# Nanobody variants against UPF0311 protein CWI75_13730

The starting design is a 123-residue nanobody that sits across strands and loops of UPF0311 protein CWI75_13730, from Pseudomonadota.

Target sequence: MTEIQTTRGVVPYPLHTRPLAILTAVLDEPHRLGATPVGERKCVPVRGGSIEGPRLSGRILSGGSDWAVTNAAGILELNVRLVIETHDGALINCEYLGMRHGPADAMAELAAGKAVDYRKIYFRIVPRFDTADPRYNWLNRMLAVGIGERLDAGPRYHIHEVL

Starting design: EVQLLESGGGEVQPGGSLRLSCAASGFTFSEVTMSWYRQAPGKQREWVSTISTSGTTYYAESVKGRFTISRDNAKNTLYLQMSSLRAEDTAVYYCATRVHLSSKSGRSNIRYWGQGTLVTVKP

In silico complex, binder last:
């Protein structure tokens, strides 16, 4: 009978999260720069969208963009900057880095406009927020992570606050 | 040209009611979120209520349960039904929106305000 030894010294502290919001971006036609030394570049303007959550809700202002690159390994690296206007008129800067990749068949289904189970791809973001509005000052002091999916008009992110 | 014109303000006794209107033109009304703000003398402008394009409504705590925001997209009109009015509701009321203008000027997401309508609740 073999007993399983505990690995006491290699167990990280538990990580806890709670739901923050669902962010849906509406994109415009991408500007395709093609193959550059850093990868296949496109710049995708953000036309608008929404954010909906119990503590954070409003709209996404136009004028943001995703400075996306597909690297040599075929991974899409997101680099997004946008502004959120809350339902009560606060302005919040939102910047997120992220990545998207998956098996070739799942990625082909995405390209064909088909629904793909979000669990079949790796689409993750790490957003940062900052604001001068005291009603949302707590955003300046937190980190978040998000799970992405792709809709017709753009991405949707299920964002969780890291506790 | 984006225009917002408030009307319906006036004097009222405490506990009274008023209905404010905001006639909008120069943009696709149904595609933008609309808001009411107010500014009492000597104070900063404060948010009152918002209605989204899908009809979801939001209220400041000070007015929740007493004010009702609505919109009529066919008439390009925003409304604020105010009831159980109190002295602290005395202010100039503004309708507001942010409109994306894809003009050659490069001015997008411009915040527009009406000229305001005065609501006075007698002490």
């Amino acid at each position: 009978m073999t007993e399983i030894q505990t690995t006491r010294g290699v167990v990280p502290y538990p990580l806890h999260t709670r739901p923050l919001a669902i962010l849906t971006a509406v994109l415009d036609e991408p500007h395709r720069l093609g193959a550059t030394p850093v990868g296949e570049r496109k710049c995708v303007p953000v036309r608008g969208g929404s954010i909906e959550g119990p503590r954070l809700s409003g709209r996404i202002l136009s004028g943001g963009s995703d400075w996306a690159v597909t690297n040599a390994a075929g991974i899409l690296e997101l680099n997004v900057r946008l502004v959120i206007e809350t339902h009560d008129g606060a302005l919040i800067n939102c910047e997120y880095l992220g990545m998207r990749h998956g098996p070739a068949d799942a990625m082909a289904e995405l390209a064909a406009g088909k629904a793909v189970d979000y669990r079949k791809i790796y689409f993750r973001i790490v957003p940062r927020f900052d604001t001068a509005d005291p009603r949302y000052n707590w955003l300046n002091r937190m980190l978040a992570v998000g799970i992405g999916e792709r809709l017709d008009a753009g991405p949707r992110y299920h964002i969780h606050e890291v506790l | 040209e984006v225009q917002l014109l408030e009307s319906g303000g006036g004097e009222v006794q405490p506990g009274g009611s008023l209905r404010l209107s905001c006639a909008a033109s120069g943009f696709t009304f149904s595609e933008v979120t609309m808001s009411w703000y107010r500014q009492a003398p000597g104070k900063q402008r404060e948010w009152v209520s918002t209605i989204s394009t899908s009809g979801t409504t939001y209220y400041a705590e000070s007015v929740k349960g007493r004010f009702t925001i609505s919109r009529d997209n066919a008439k390009n009109t925003l409304y604020l039904q105010m009831s159980s009015l109190r002295a602290e509701d005395t202010a100039v009321y503004y309708c507001a929106t942010r409109v994306h203008l894809s003009s050659k000027s490069g001015r997008s997401n411009i915040r527009y305000w009406g000229q305001g309508t005065l609501v006075t609740v007698k002490p």

Numbering is sequential along each chain and follows no antibody scheme. The binder's framework Trp47 and CDR2 Thr50 hydrogen-bond to the backbone of target His87, while its Tyr58 rests against that histidine. In CDR3, Arg98 and Arg111 form salt bridges with target Glu85, and His100 and Asn109 hydrogen-bond to target Ser62.

All structures and outcomes are computed, and none has been confirmed by experiment.

## Variant 1

Binder Arg98 to Ile, Ser108 to Met and Asn109 to Met together are expected to weaken binding. The substitutions remove Arg98's salt bridge to target Glu85 and the asparagine that bonds to target Ser62. The variant cannot be placed reliably, and no single substitution can be blamed.

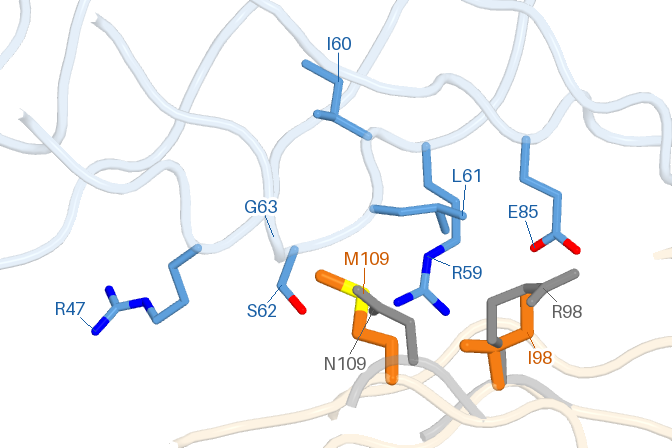
Arg98 to Ile and Asn109 to Met laid onto the earlier pose near target Ser62 and Glu85, with old side chains gray, new ones orange and target residues blue. These views use one predicted model apiece and draw its polar contacts as dashes; the text goes by what most predictions agree on, which may be fewer bonds.

## Variant 2

With Tyr58 to Glu in CDR2, the nanobody is expected to be a weaker binder. Tyrosine lies against target His87 and hydrogen-bonds to target Glu52. The new pose is uncertain, but glutamate lacks the ring and might repel Glu52.

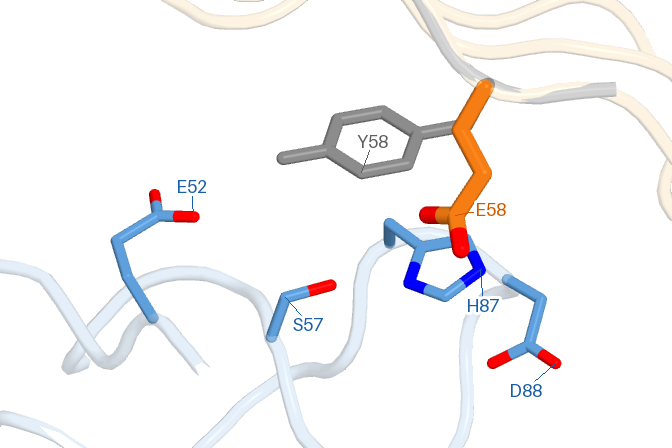
Tyr58 to Glu laid onto the earlier pose, near target Glu52 and His87.

## Variant 3

Binder Tyr58 to Asn is also predicted to bind more weakly than the start. No dependable pose emerges. Since asparagine is neutral, losing the aromatic side chain is a likelier shared explanation than charge.

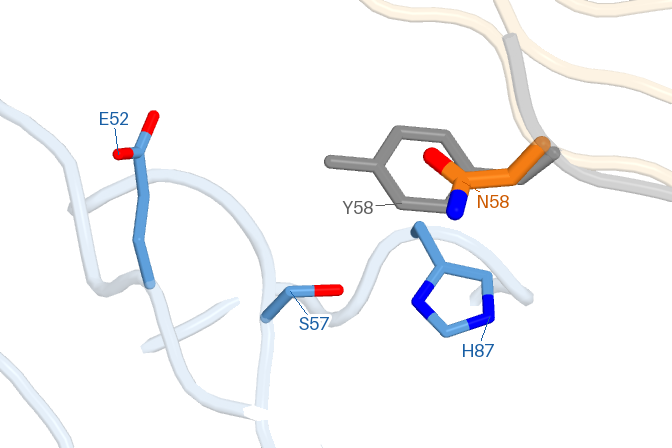
Tyr58 to Asn, with target Glu52, Ser57 and His87.

## Variant 4

Thr33 to Trp in CDR1 is expected to make a far stronger binder, and this becomes the best design so far. Threonine only grazes target Arg59, whereas tryptophan lies against target Gly58, Arg59 and His87. Binder Tyr58 also gains contact with target Ser57. The broad indole probably covers a surface, left open by glycine's lack of a side chain, that threonine cannot reach.

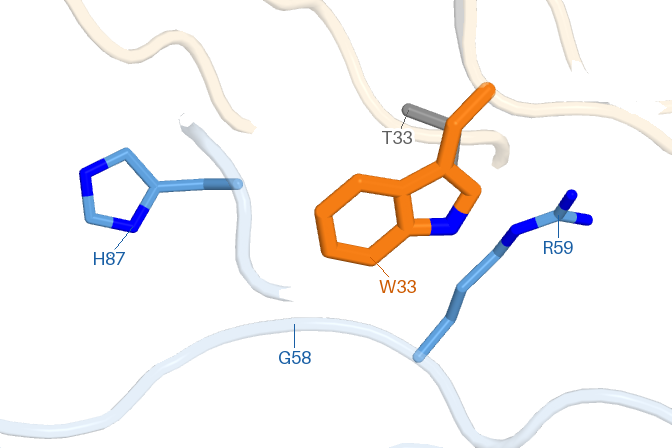
Thr33 to Trp, with target Gly58, Arg59 and His87.

## Variant 5

Arg98 to Met in CDR3 is expected to give a weaker binder than the best design so far. Methionine keeps the backbone hydrogen bond to target Arg59 and the packing with target Leu61 and Glu85, and adds target Leu91. However, the salt bridge disappears, as does a hydrogen bond from binder Asn109 to target Ser62. These losses apparently outweigh both the extra packing and the removal of a positive charge near Arg59.

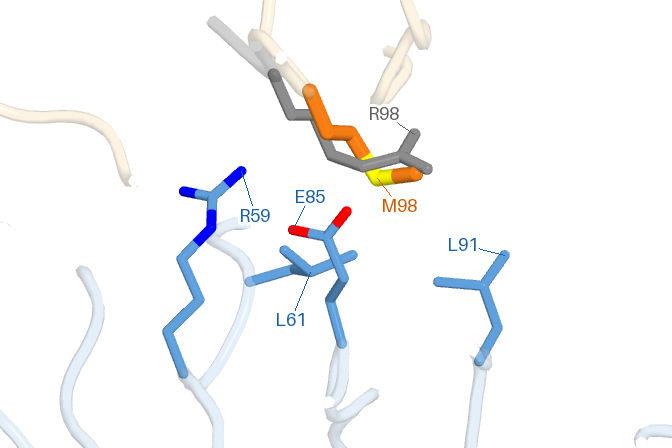
Arg98 to Met, with target Arg59, Leu61, Glu85 and Leu91.

## Variant 6

Combining binder Trp33 to Tyr, Ser35 to Arg and Arg107 to Ser makes predicted binding far weaker. The variant has no reliable pose. Tyrosine may cover less of the target than tryptophan, and arginine may crowd target His87, which Ser35 just brushes. Arg107 has no stable contact to lose, though the effects cannot be separated.

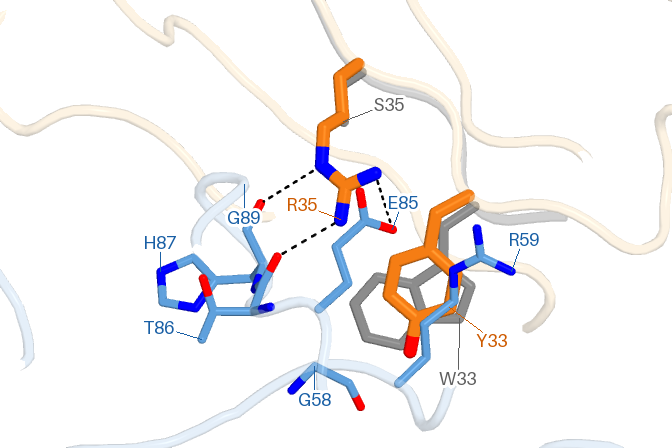
Trp33 to Tyr and Ser35 to Arg, near target Gly58, Arg59 and His87.

## Variant 7

A far weaker binder is expected from Arg98 to Tyr in CDR3. Tyrosine cannot form the salt bridge with target Glu85, and its rigid ring may fit poorly beside target Leu61, although the pose is too uncertain to tell.

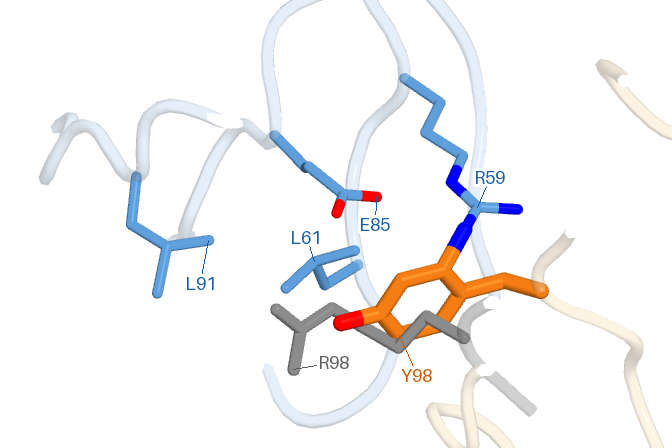
Arg98 to Tyr, near target Leu61 and Glu85.

## Variant 8

The nanobody with Tyr58 to Asn, Arg98 to Glu and Asn109 to Leu is expected to bind far more weakly. Its placement is unresolved. It gives up the ring against target Ser57 and His87, reverses a charge facing target Glu85 and removes a polar partner of target Ser62. Any of these could contribute.

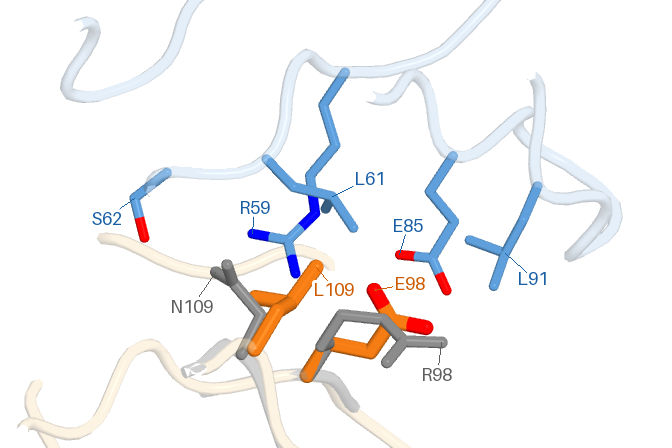
Arg98 to Glu and Asn109 to Leu laid onto the earlier pose, near target Ser62 and Glu85.

## Variant 9

Tyr58 to Gly in CDR2 is expected to yield a much weaker binder. Glycine leaves no side chain to meet target Ser57 and His87, and no trustworthy pose results. As with glutamate and asparagine, the missing ring is a plausible cause.

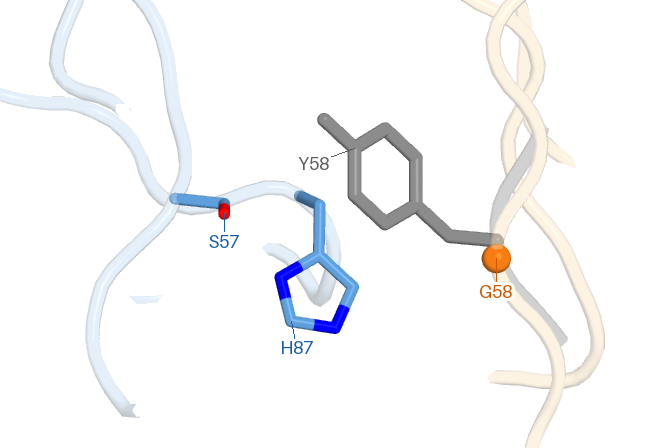
Tyr58 to Gly, with target Ser57 and His87.

## Variant 10

Binder Arg98 to Gln greatly weakens predicted binding. Glutamine keeps the backbone hydrogen bond to target Arg59 and still lies against target Leu61 and Glu85, but forms no salt bridge. This suggests that the charge matters.

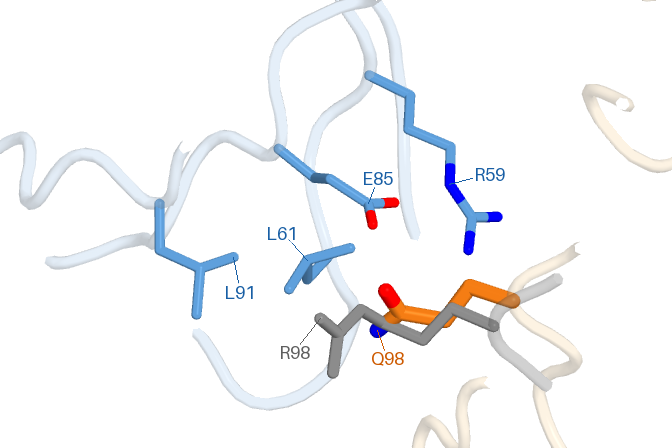
Arg98 to Gln, near target Arg59, Leu61 and Glu85.

## Variant 11

Val99 to Pro in CDR3 leaves expected binding about the same and is not carried forward. Valine only skims target Arg59 and proline makes no lasting contact, so little seems to be at stake.

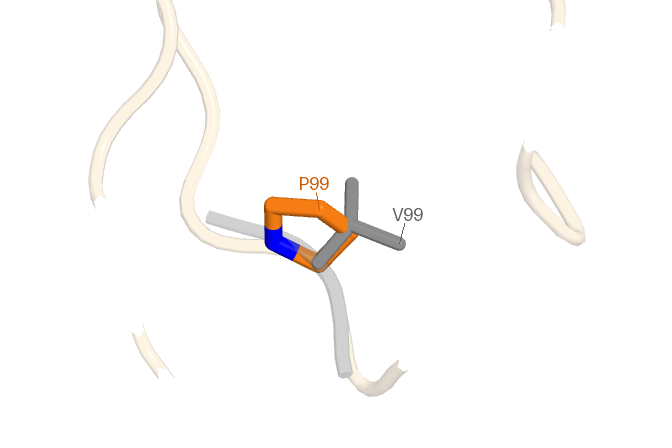
Val99 to Pro, with no target residue close enough to draw.

## Variant 12

With Arg111 to Lys in CDR3, the design is expected to be a stronger binder and becomes the best design so far. Both side chains form a salt bridge with target Glu85, so the contacts do not explain the gain.

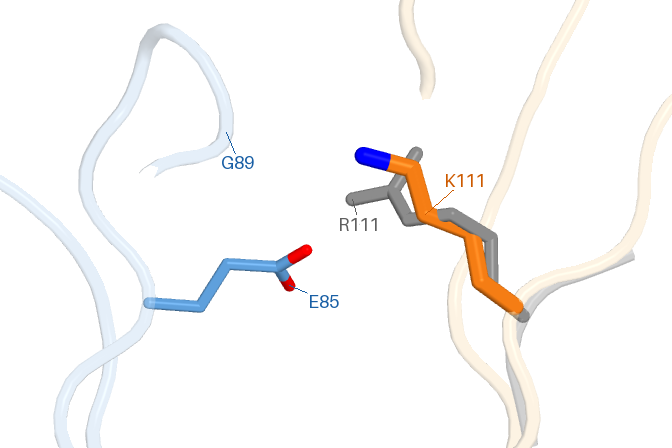
Arg111 to Lys, with target Glu85 and Gly89.

## Variant 13

Binder Val32 to Asn, Ser52 to Asn and Gly106 to Thr, one in each CDR, are together expected to strengthen binding, and all are carried forward. None of the old residues touches the target consistently, and of the new ones only Asn32 makes a faint contact, with target Arg59. The gain has no clear explanation and belongs to the set.

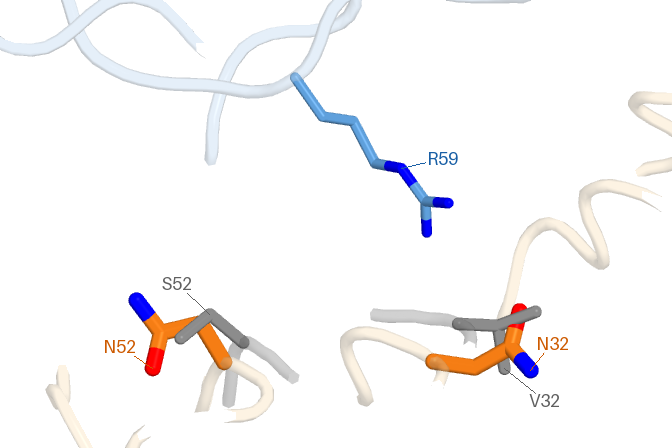
Val32 to Asn and Ser52 to Asn, with target Arg59.

## Variant 14

Ser108 to Thr in CDR3 is expected to give a binder of similar strength, and serine stays. Either residue makes only glancing contact with target Ser62, so the added methyl group seems unimportant.

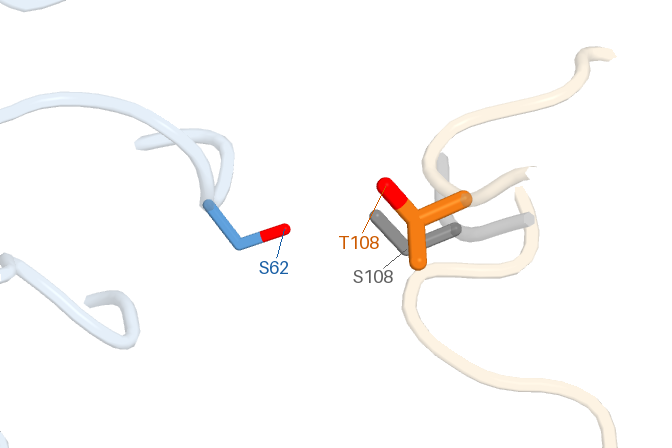
Ser108 to Thr, with target Ser62.

## Variant 15

Arg98 to Lys in CDR3 is expected to produce a weaker binder. Lysine retains the salt bridge to target Glu85 and the packing with target Leu61 and Glu85. It also shows a backbone hydrogen bond to target Arg59 that Arg98 now lacks. The contacts do not account for the decline, though arginine's longer reach and flat charged group may fit better.

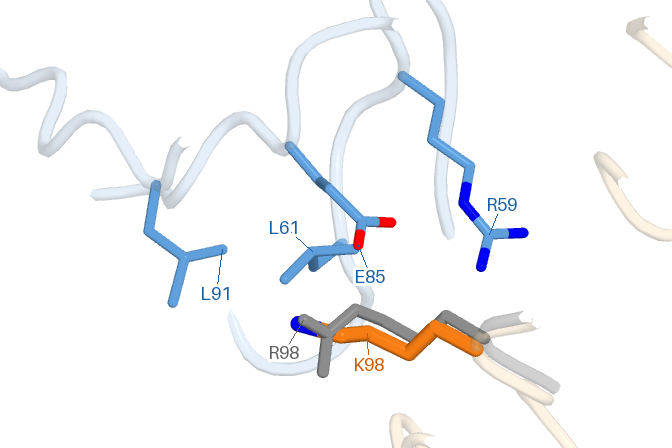
Arg98 to Lys, near target Arg59, Leu61 and Glu85.

## Variant 16

Binder Glu31 to Asp, Ser108 to Arg and Lys111 to Arg together are predicted to make binding far weaker. Asp31 gains a marginal contact with target Arg59, position 108 loses its light touch on target Ser62, and position 111 still pairs with target Glu85. Undoing variant 12 probably contributes, but these small contact changes do not explain so large a drop.

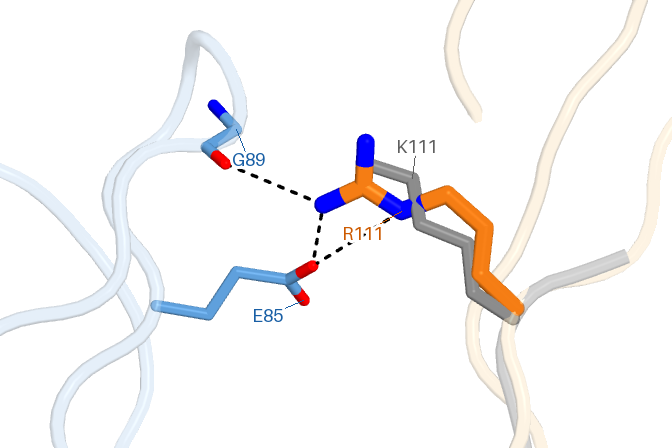
Lys111 to Arg, with target Glu85 and Gly89.

## The final design

Variant 13 is the best overall. It carries Val32 to Asn, Thr33 to Trp, Ser52 to Asn, Gly106 to Thr and Arg111 to Lys. It is expected to be a far stronger binder than the start, and its interface is predicted with confidence.

Final sequence: EVQLLESGGGEVQPGGSLRLSCAASGFTFSENWMSWYRQAPGKQREWVSTINTSGTTYYAESVKGRFTISRDNAKNTLYLQMSSLRAEDTAVYYCATRVHLSSKSTRSNIKYWGQGTLVTVKP

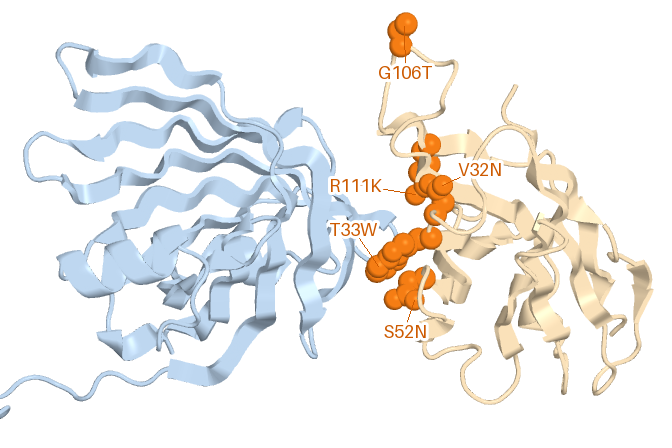
The final complex, with the target pale blue, the binder pale orange and side chains that differ from the start as orange spheres.

## What this target wants from a binder

The predictions favor aromatic side chains around target His87: binder Trp33, which also covers target Gly58 and Arg59, along with binder Tyr58 and Trp47. They favor positive charges facing target Glu85, specifically arginine at binder position 98 and lysine at 111.

Hydrogen bonds from binder Trp47 and Thr50 to the target His87 backbone, and from binder His100 and Asn109 to target Ser62, appear in both the starting and final designs, though none of these residues is varied alone. Binder Asn32, Asn52 and Thr106 are favored as a group.

In the binder, the predictions argue against returning to a small side chain at 33, removing the ring at 58 or replacing Arg98, even with a residue that keeps its charge or adds hydrophobic contact.